A binder at this site faces a mixed surface, where helices, strands and loops place nonpolar side chains beside polar and charged ones. Covering the nonpolar groups releases water favorably, but burying a polar group costs energy unless it finds a new partner. The target is a DUF6318 domain-containing protein from Micrococcaceae, possibly a single domain of it, and the binder is a nanobody. Nothing here is measured in the laboratory: structures and outcomes alike are computational predictions.

Target sequence: MSCLSSATFSSVRPWTAVMALTMAVLLSGCQGGPAPSTQPSESSSTTASPATSAPVPTASATPSAPAVYKPADAKGKAENVPVPVMPELAKENSKAGLEAFIGYYYATLSYAYETGTTEKLLPLSSPTCALCTSLRKGIEASWKDGKWIAGATIRSATVEATFDPSASTQVAAIQVIQEPIEIRDRDGSLYQDPTGATNSASRAAMTFDDQRWLLVDLGLIR

Starting nanobody: QVQLQESGGGLVQAGGSLRLSCAASGRTSDLYAIGWFRQAPGKEREFVTAIIWDRGSTNYADSVKGRFTISRDNAKNTAYLQMNSLKPEDTAVYYCAGVQGPILGVEEQYAYWGQGTQVTVSS

Predicted structure:
Amino acid sequence: MSCLSSATFSSVRPWTAVMALTMAVLLSGCQGGPAPSTQPSESSSTTASPATSAPVPTASATPSAPAVYKPADAKGKAENVPVPVMPELAKENSKAGLEAFIGYYYATLSYAYETGTTEKLLPLSSPTCALCTSLRKGIEASWKDGKWIAGATIRSATVEATFDPSASTQVAAIQVIQEPIEIRDRDGSLYQDPTGATNSASRAAMTFDDQRWLLVDLGLIR
Amino acid sequence: QVQLQESGGGLVQAGGSLRLSCAASGRTSDLYAIGWFRQAPGKEREFVTAIIWDRGSTNYADSVKGRFTISRDNAKNTAYLQMNSLKPEDTAVYYCAGVQGPILGVEEQYAYWGQGTQVTVSS
Repeated sequence: MSCLSSATFSSVRPWTAVMALTMAVLLSGCQGGPAPSTQPSESSSTTASPATSAPVPTASATPSAPAVYKPADAKGKAENVPVPVMPELAKENSKAGLEAFIGYYYATLSYAYETGTTEKLLPLSSPTCALCTSLRKGIEASWKDGKWIAGATIRSATVEATFDPSASTQVAAIQVIQEPIEIRDRDGSLYQDPTGATNSASRAAMTFDDQRWLLVDLGLIR
Repeated sequence: QVQLQESGGGLVQAGGSLRLSCAASGRTSDLYAIGWFRQAPGKEREFVTAIIWDRGSTNYADSVKGRFTISRDNAKNTAYLQMNSLKPEDTAVYYCAGVQGPILGVEEQYAYWGQGTQVTVSS
């Protein structure tokens, strides 16, 4: 029963964090001598208080604290946001792989809202996906001039894919749930009235080539 | 693809009213919202108001709250901007725009744009 205590960190959405960490370790940790570099910050953690560390008493006054996730709010942007990692299942040309890719797309979109970082989001869609492009451009613009986004967490709550192995384009219906979106100006004031929470249906069209899914269209279902 | 066409612009005296229309055609089921932007001479284009197509929820810029009202008629695929208590500083080219995503006050999220209609408010 002691393992149950691990449940204490489930509040951080462990599936996202676990998925990211697990994949990174599996992919790189083989033997190419990565043992040292993959996790350099241990000694790590906070060299900001160097004056006390060295040959110190039991009160190791200089240990670097692990990075702690902090969501955005009126006082500042999010810190130490876990980076989504594409699950291996999302690389399979199957119904399950398609559904895993959609989950990864929305996790990556949520990360982009929370951090302003769109680099991982950009390669997941084709220029033919007008909504995909609009979402990315809106996020990028919302992060200019010292602004940031608070809230905005978005997820694919359900995914219903048809998956026809003979078709070159696959289609899915997605229940998309998004928290209210706040854009904060540099001084923390609201840049505009917040966008309310939404729970909507979207239709996605995707192609699969060379072990990679690509969103080619995304739109609302009414 | 969505095509947007504004109408209803013109000259009006301060304190007067004007109603703009934005007719949408094409794949209008792709629209999350219709918004209005305006650009006064020598100024950057600015957000005025938007309406979420399915819900009817609205957002307004502070400078127009209480004076402007956005509405829509889903059967005609048309959004309307009722402008009351007009001031000379409301003089601008007014653009209708269509967005597929939820950030309504950021013009970069709007994928579809009309050609604009002039509104001139004389003192």

Numbering runs sequentially along each chain rather than following an antibody scheme. All mutations are in the binder, mostly in its recognition loops, CDR1 to CDR3. Each step modifies the current lead, initially the starting nanobody, and is compared with it.

Problem 1. In CDR1, T28 makes no lasting contact with the target. What follows from T to V at position 28?

Solution. Computed binding is essentially unchanged, and the lead stays. Valine only grazes target R222, so replacing the hydroxyl with a methyl probably buries little.

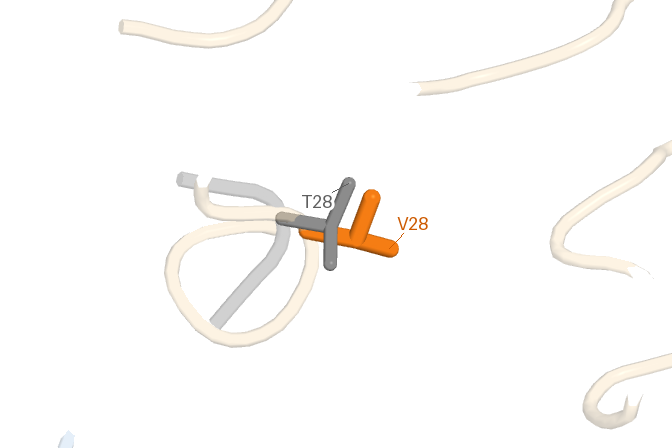
T to V at position 28, with no target residue near enough to draw; close-ups show old side chains in gray, new ones in orange and target residues in blue. Only one of the repeated predictions is pictured each time, with dashes for its possible hydrogen bonds; the text counts only contacts that most of the models share.

Problem 2. In CDR3, G101 brushes target L131 and L135, while P102 rests against target I181 and hydrogen-bonds through its backbone to target T195. What do G to A at position 101 and P to F at position 102 do?

Solution. The variant ranks far worse and is dropped. It has no reliable modelled placement, so contacts offer no explanation. Glycine allows unusual backbone angles and proline restricts them, so replacing both may disturb the loop's shape.

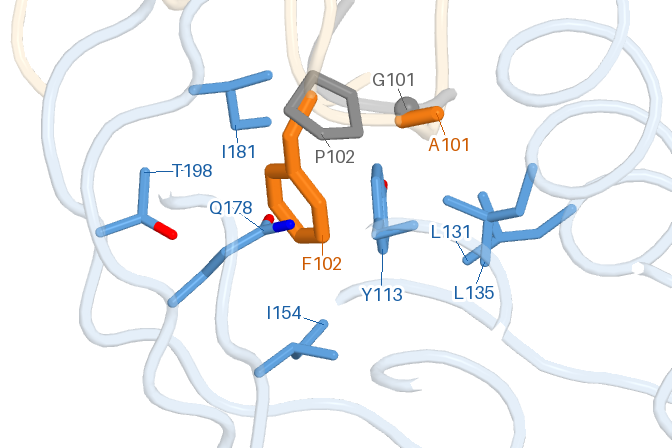
The mutations at positions 101 and 102, near target L131, L135 and I181.

Problem 3. Binder P102 lies against target I181, whereas Y112 of CDR3 has no regular partner. How do P to R at position 102 and Y to L at position 112 fare?

Solution. Computed binding goes down. Arginine keeps proline's contacts and adds hydrogen bonds to target Q178 and T198, while L112 stays unengaged. Those bonds may not repay lost rigidity, though position 112 could also be responsible.

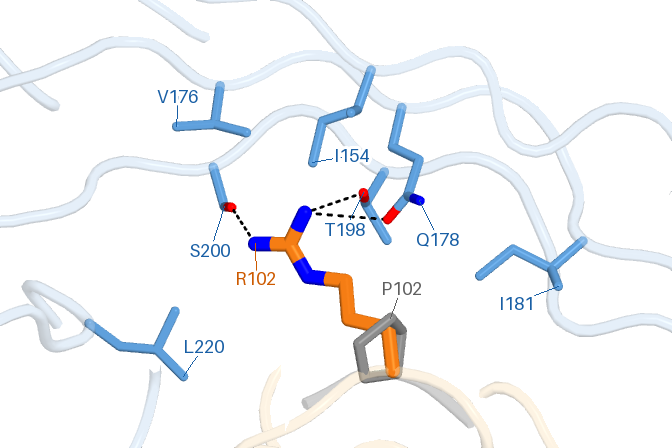
P to R at position 102, near target Q178, I181 and T198.

Problem 4. In CDR3, L104 skims target Q192, and Q109 lies against target S134 and G138, hydrogen-bonding to the S134 backbone. What about L to M at position 104 with Q to N at position 109?

Solution. This pair ranks worse. M104 meets target T195, and N109 bonds to the target G138 backbone instead. Despite gains in CDR1 and CDR2, binder E108 loses target K137 and A141, suggesting that CDR3 sits less well on the helix.

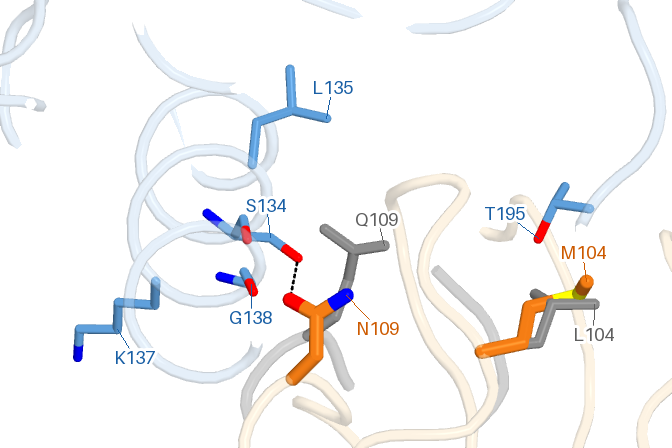
The mutations at positions 104 and 109, near target S134, G138 and T195.

Problem 5. In CDR2, D54 lies against target R222 and forms a salt bridge with it. What is the effect of D to N at position 54?

Solution. Computed binding goes down. Asparagine, similar in size but neutral, makes only a hydrogen bond to target R222. This single mutation suggests that the charge pairing matters.

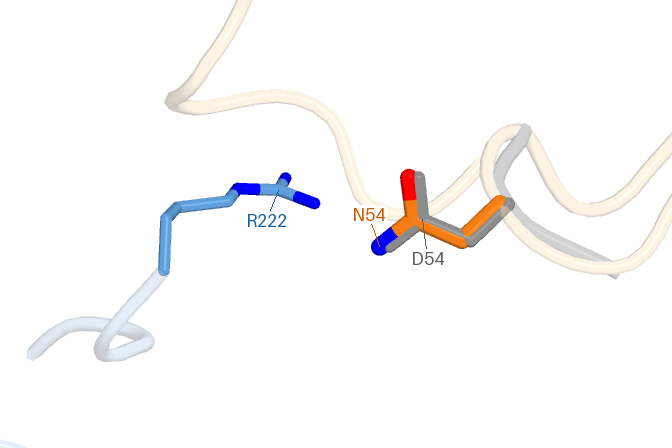
D to N at position 54 beside target R222, with the old binder superimposed on the new pose.

Problem 6. Binder T28 is unengaged, the S29 backbone bonds to target R222, P102 meets target I181 and T195, and G105 in CDR3 grazes target Q192. What results from T to Y at position 28, S to K at 29, P to N at 102 and G to L at 105?

Solution. The combination ranks worse. Y28 finds no partner, and K29 keeps the backbone bond. N102 adds hydrogen bonds to target Y113 and Q178, and L105 engages target Q192, but binder Q109 loses its bond to target S134. CDR3 may be displaced, though no single mutation can be blamed.

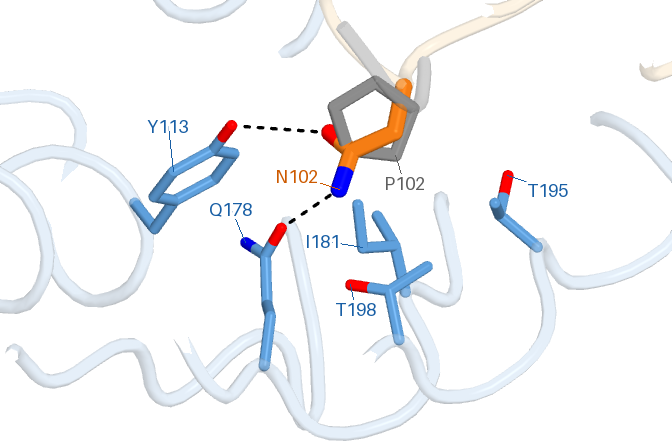
P to N at position 102 near target Y113, Q178 and I181, with the old binder superimposed on the new pose.

Problem 7. Binder T28 lacks a partner, and D54 pairs with target R222. What happens with T to N at position 28 and D to N at position 54?

Solution. Computed binding goes down steeply, and no dependable pose emerges. The drop exceeds that for N54 alone, so N28 seems to add a cost that the contacts cannot explain.

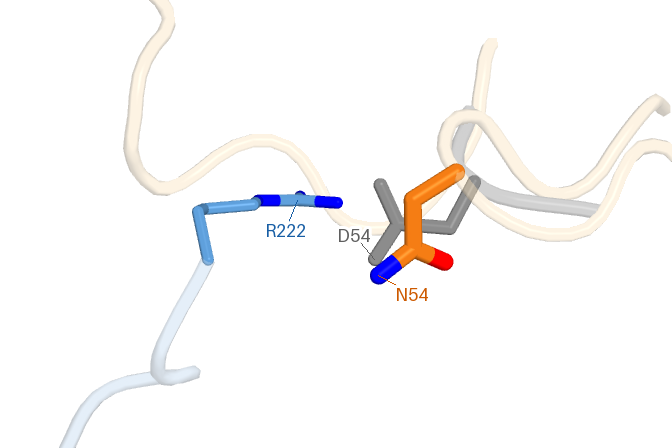
D to N at position 54, with target R222.

Problem 8. In CDR1, D30 lightly touches target R222, while binder Y112 has no partner. How do D to E at position 30 and Y to L at position 112 compare with the lead?

Solution. They rank worse. E30 only brushes target L220 and R222, and L112 remains unengaged, leaving the loss unexplained. Both variants carrying L112 fall behind, hinting that tyrosine supports the nanobody itself, but that mutation is never tested alone.

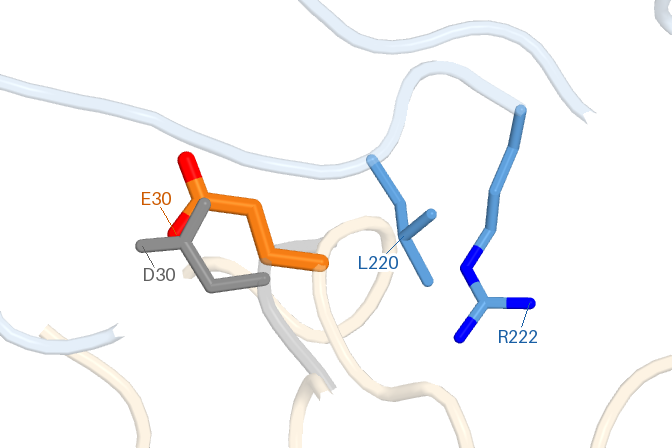
D to E at position 30, near target L220 and R222.

Problem 9. Binder L31, through its backbone, and D54 both hold target R222; Y32 covers target L220, and E108 lies along target K137 and A141. What comes of L to S at position 31, Y to F at 32, D to H at 54 and E to N at 108?

Solution. The design ranks far worse, with its position on the target uncertain. Losing the salt bridge plausibly contributes, as in step 5, but the mutations cannot be separated.

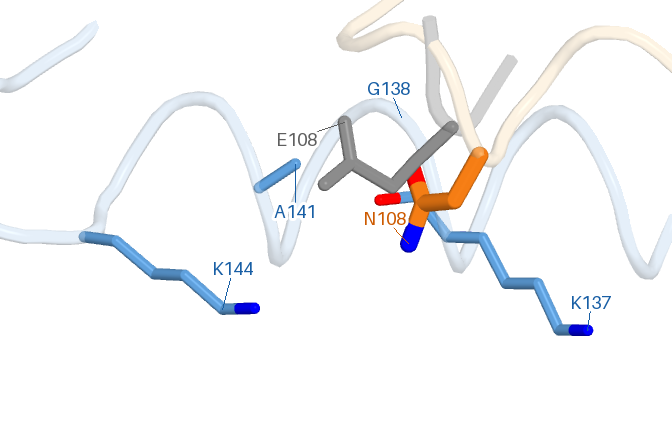
E to N at position 108 near target K137 and A141, with the variant superimposed on the earlier pose.

Problem 10. In CDR3, I103 nestles against target Y113 and I181. What does I to V at position 103 do?

Solution. Computed binding goes down sharply. Valine makes only glancing contact with target Y113, G138, S142 and I183, and binder Q109 loses its bond to target S134. One carbon shorter, valine probably underfills this largely hydrophobic pocket.

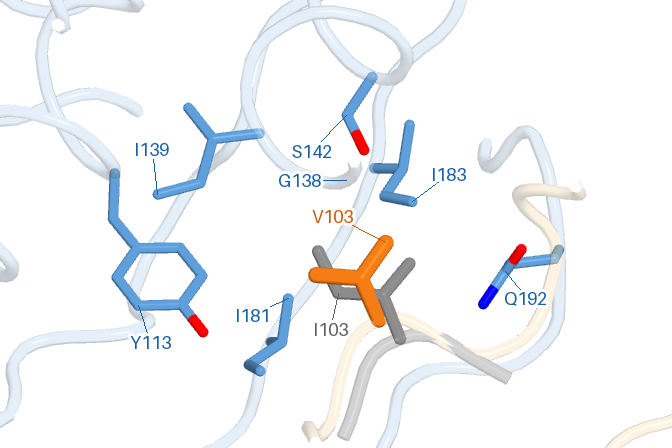
I to V at position 103, among target Y113, G138, I181 and I183.

Problem 11. Binder G105 just reaches target Q192. How does G to T at position 105 fare?

Solution. It ranks worse. Threonine presses against target Q192 and binder L104 meets target T195, but the hydrogen bonds from binder P102 and Q109 disappear. Since the L105 variant also loses the Q109 bond, this stretch may need glycine's flexibility or small size.

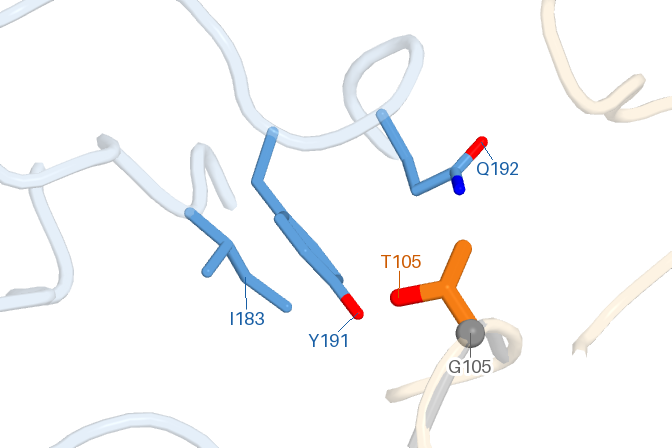
G to T at position 105 near target Y191 and Q192, with the old binder superimposed on the new pose.

Problem 12. In CDR3, Q100 contacts target L131, and Q109 contacts target S134 and G138. What follows from Q to L at position 100 and Q to M at position 109?

Solution. Computed binding goes up, and both mutations enter the current lead. L100 covers target A130 and L131, while M109 adds target L135 and bonds through its backbone to target S134. Binder R27 also pairs with target D217. Nonpolar side chains likely suit this helix face better than amides, though neither mutation is isolated.

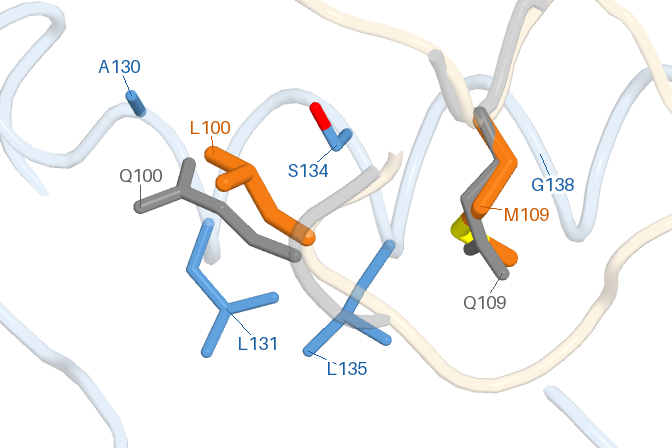
The mutations at positions 100 and 109, along target A130, L131, S134 and L135.

Problem 13. In CDR3, V106 sits against target G138. What is the effect of V to I at position 106?

Solution. The variant ranks better and becomes the current lead. Isoleucine keeps that contact and reaches target I183 and Y191, while binder I103 also gains target I183. The extra carbon probably fills space between helix and strand.

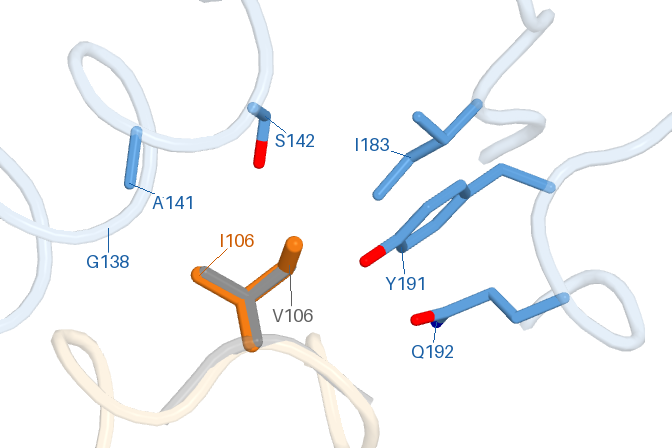
V to I at position 106, near target G138, I183 and Y191.

Problem 14. Binder D30 skirts target G219, L220 and R222, and I103 now contacts target I181 and I183; I52 in CDR2 and V99 in CDR3 have no partners. What about D to S at position 30, I to T at 52, V to A at 99 and I to L at 103?

Solution. Computed binding goes up, and all four are carried forward. L103 touches target Y113, G138, I139, I181 and I183, while S30 stays peripheral and T52 and A99 remain unengaged. Binder W53 meets target R222, binder N59 and K65 engage target D193, and binder R27 leaves the like-charged target R203. M109 gives up its backbone bond and its contact with target G138. Leucine's fit is a plausible contributor, but credit belongs to the set.

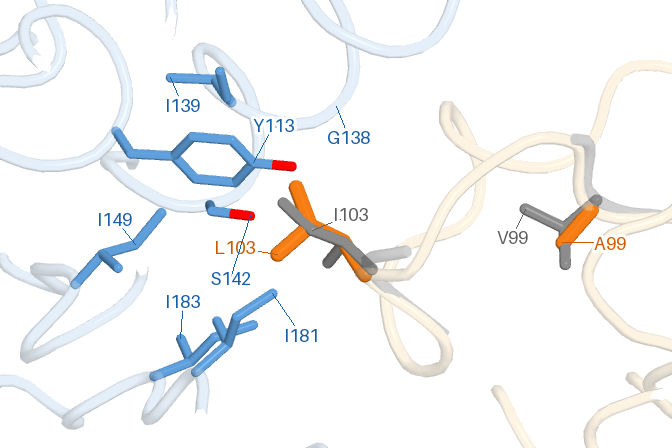
The mutations at positions 99 and 103 near target Y113, I139, I181 and I183, with the old binder superimposed on the new pose.

Problem 15. Binder M109 now lies on target S134 and L135. What happens with M to W at position 109?

Solution. It ranks far worse, so methionine stays. Tryptophan contacts target Y113, L135, G138 and I139 and hydrogen-bonds to target S134, G138 and S142. However, binder R55 loses its bond to the target A197 backbone, and binder N59 and K65 release target D193. The bulky ring may lever the nanobody away from those distant partners.

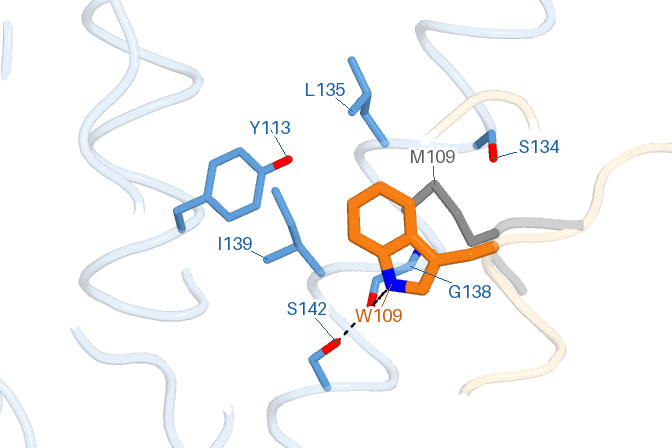
M to W at position 109, among target Y113, L135, G138 and S142.

Problem 16. Binder L100 covers target A130 and L131, and P102 still meets target I181 and T195. How do L to I at position 100 and P to S at position 102 fare?

Solution. Computed binding goes down greatly. I100 loses target A130, and S102 trades target I181 for a hydrogen bond to target Q178. The binder shifts, gaining some contacts but breaking the D54 salt bridge and the R55 bond. Either mutation may unseat CDR3.

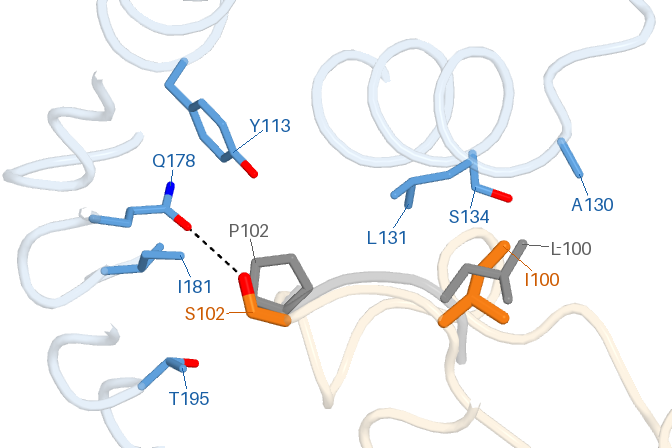
The mutations at positions 100 and 102, near target A130, L131, Q178 and I181.

Problem 17. In CDR1, S30 grazes target L220 and R222, and Y32 rests on target L220. What do S to R at position 30 and Y to H at position 32 do?

Solution. The ranking hardly moves, and the lead is kept. R30 forms a salt bridge with target D217 and touches target G219, but H32 only skims target T198, L220 and R222. Gain and loss may cancel.

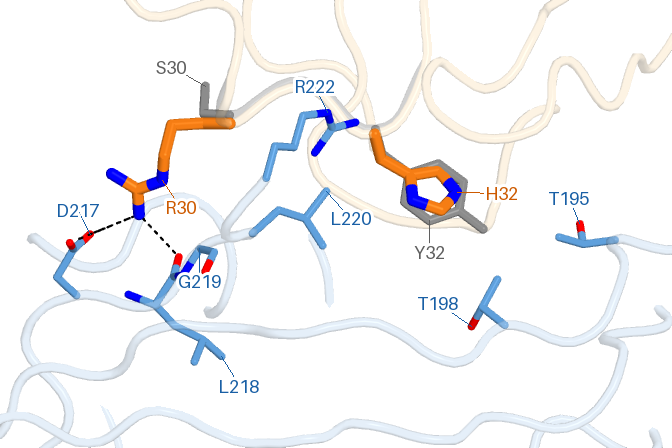
The mutations at positions 30 and 32, near target D217, L220 and R222.

The best design is the lead from step 14. It carries S30, T52, A99, L100, L103, I106 and M109, ranks far better than the start and has a confidently predicted interface.

Final nanobody: QVQLQESGGGLVQAGGSLRLSCAASGRTSSLYAIGWFRQAPGKEREFVTAITWDRGSTNYADSVKGRFTISRDNAKNTAYLQMNSLKPEDTAVYYCAGALGPLLGIEEMYAYWGQGTQVTVSS

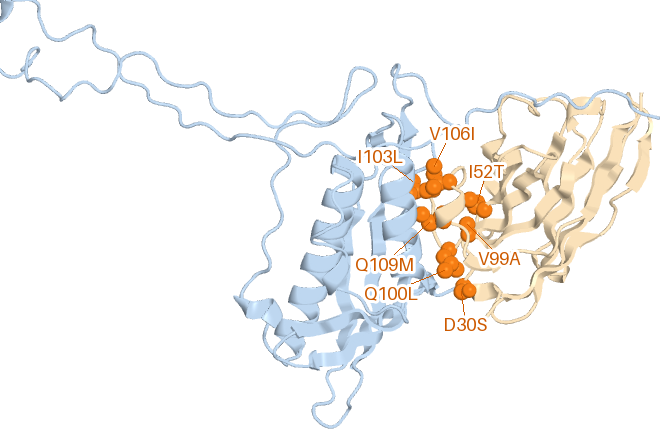
The final complex, with the target pale blue, the binder pale orange and side chains that differ from the start as orange spheres.

The predictions favor medium-sized nonpolar side chains in CDR3: leucine at 100 against target A130 and L131, leucine at 103 among target Y113, I139, I181 and I183, isoleucine at 106 reaching target Y191, and methionine at 109 over target S134 and L135. Of these gains, only the one at 106 is isolated. Size matters, since valine at 103 and tryptophan at 109 each sharply lower computed binding.

Around this core, the predictions favor a negative charge at binder position 54 for target R222, which the backbones of binder S29 and L31 also hold. The best design keeps binder R55 bonded to target A197, N59 and K65 to target D193, and E108 against target K137 and A141. The predictions also favor retaining G105 and, less certainly, G101, P102 and Y112, which are replaced only in combinations. They argue against extra bulk or hydrogen bonds that come at the expense of loop shape or existing contacts.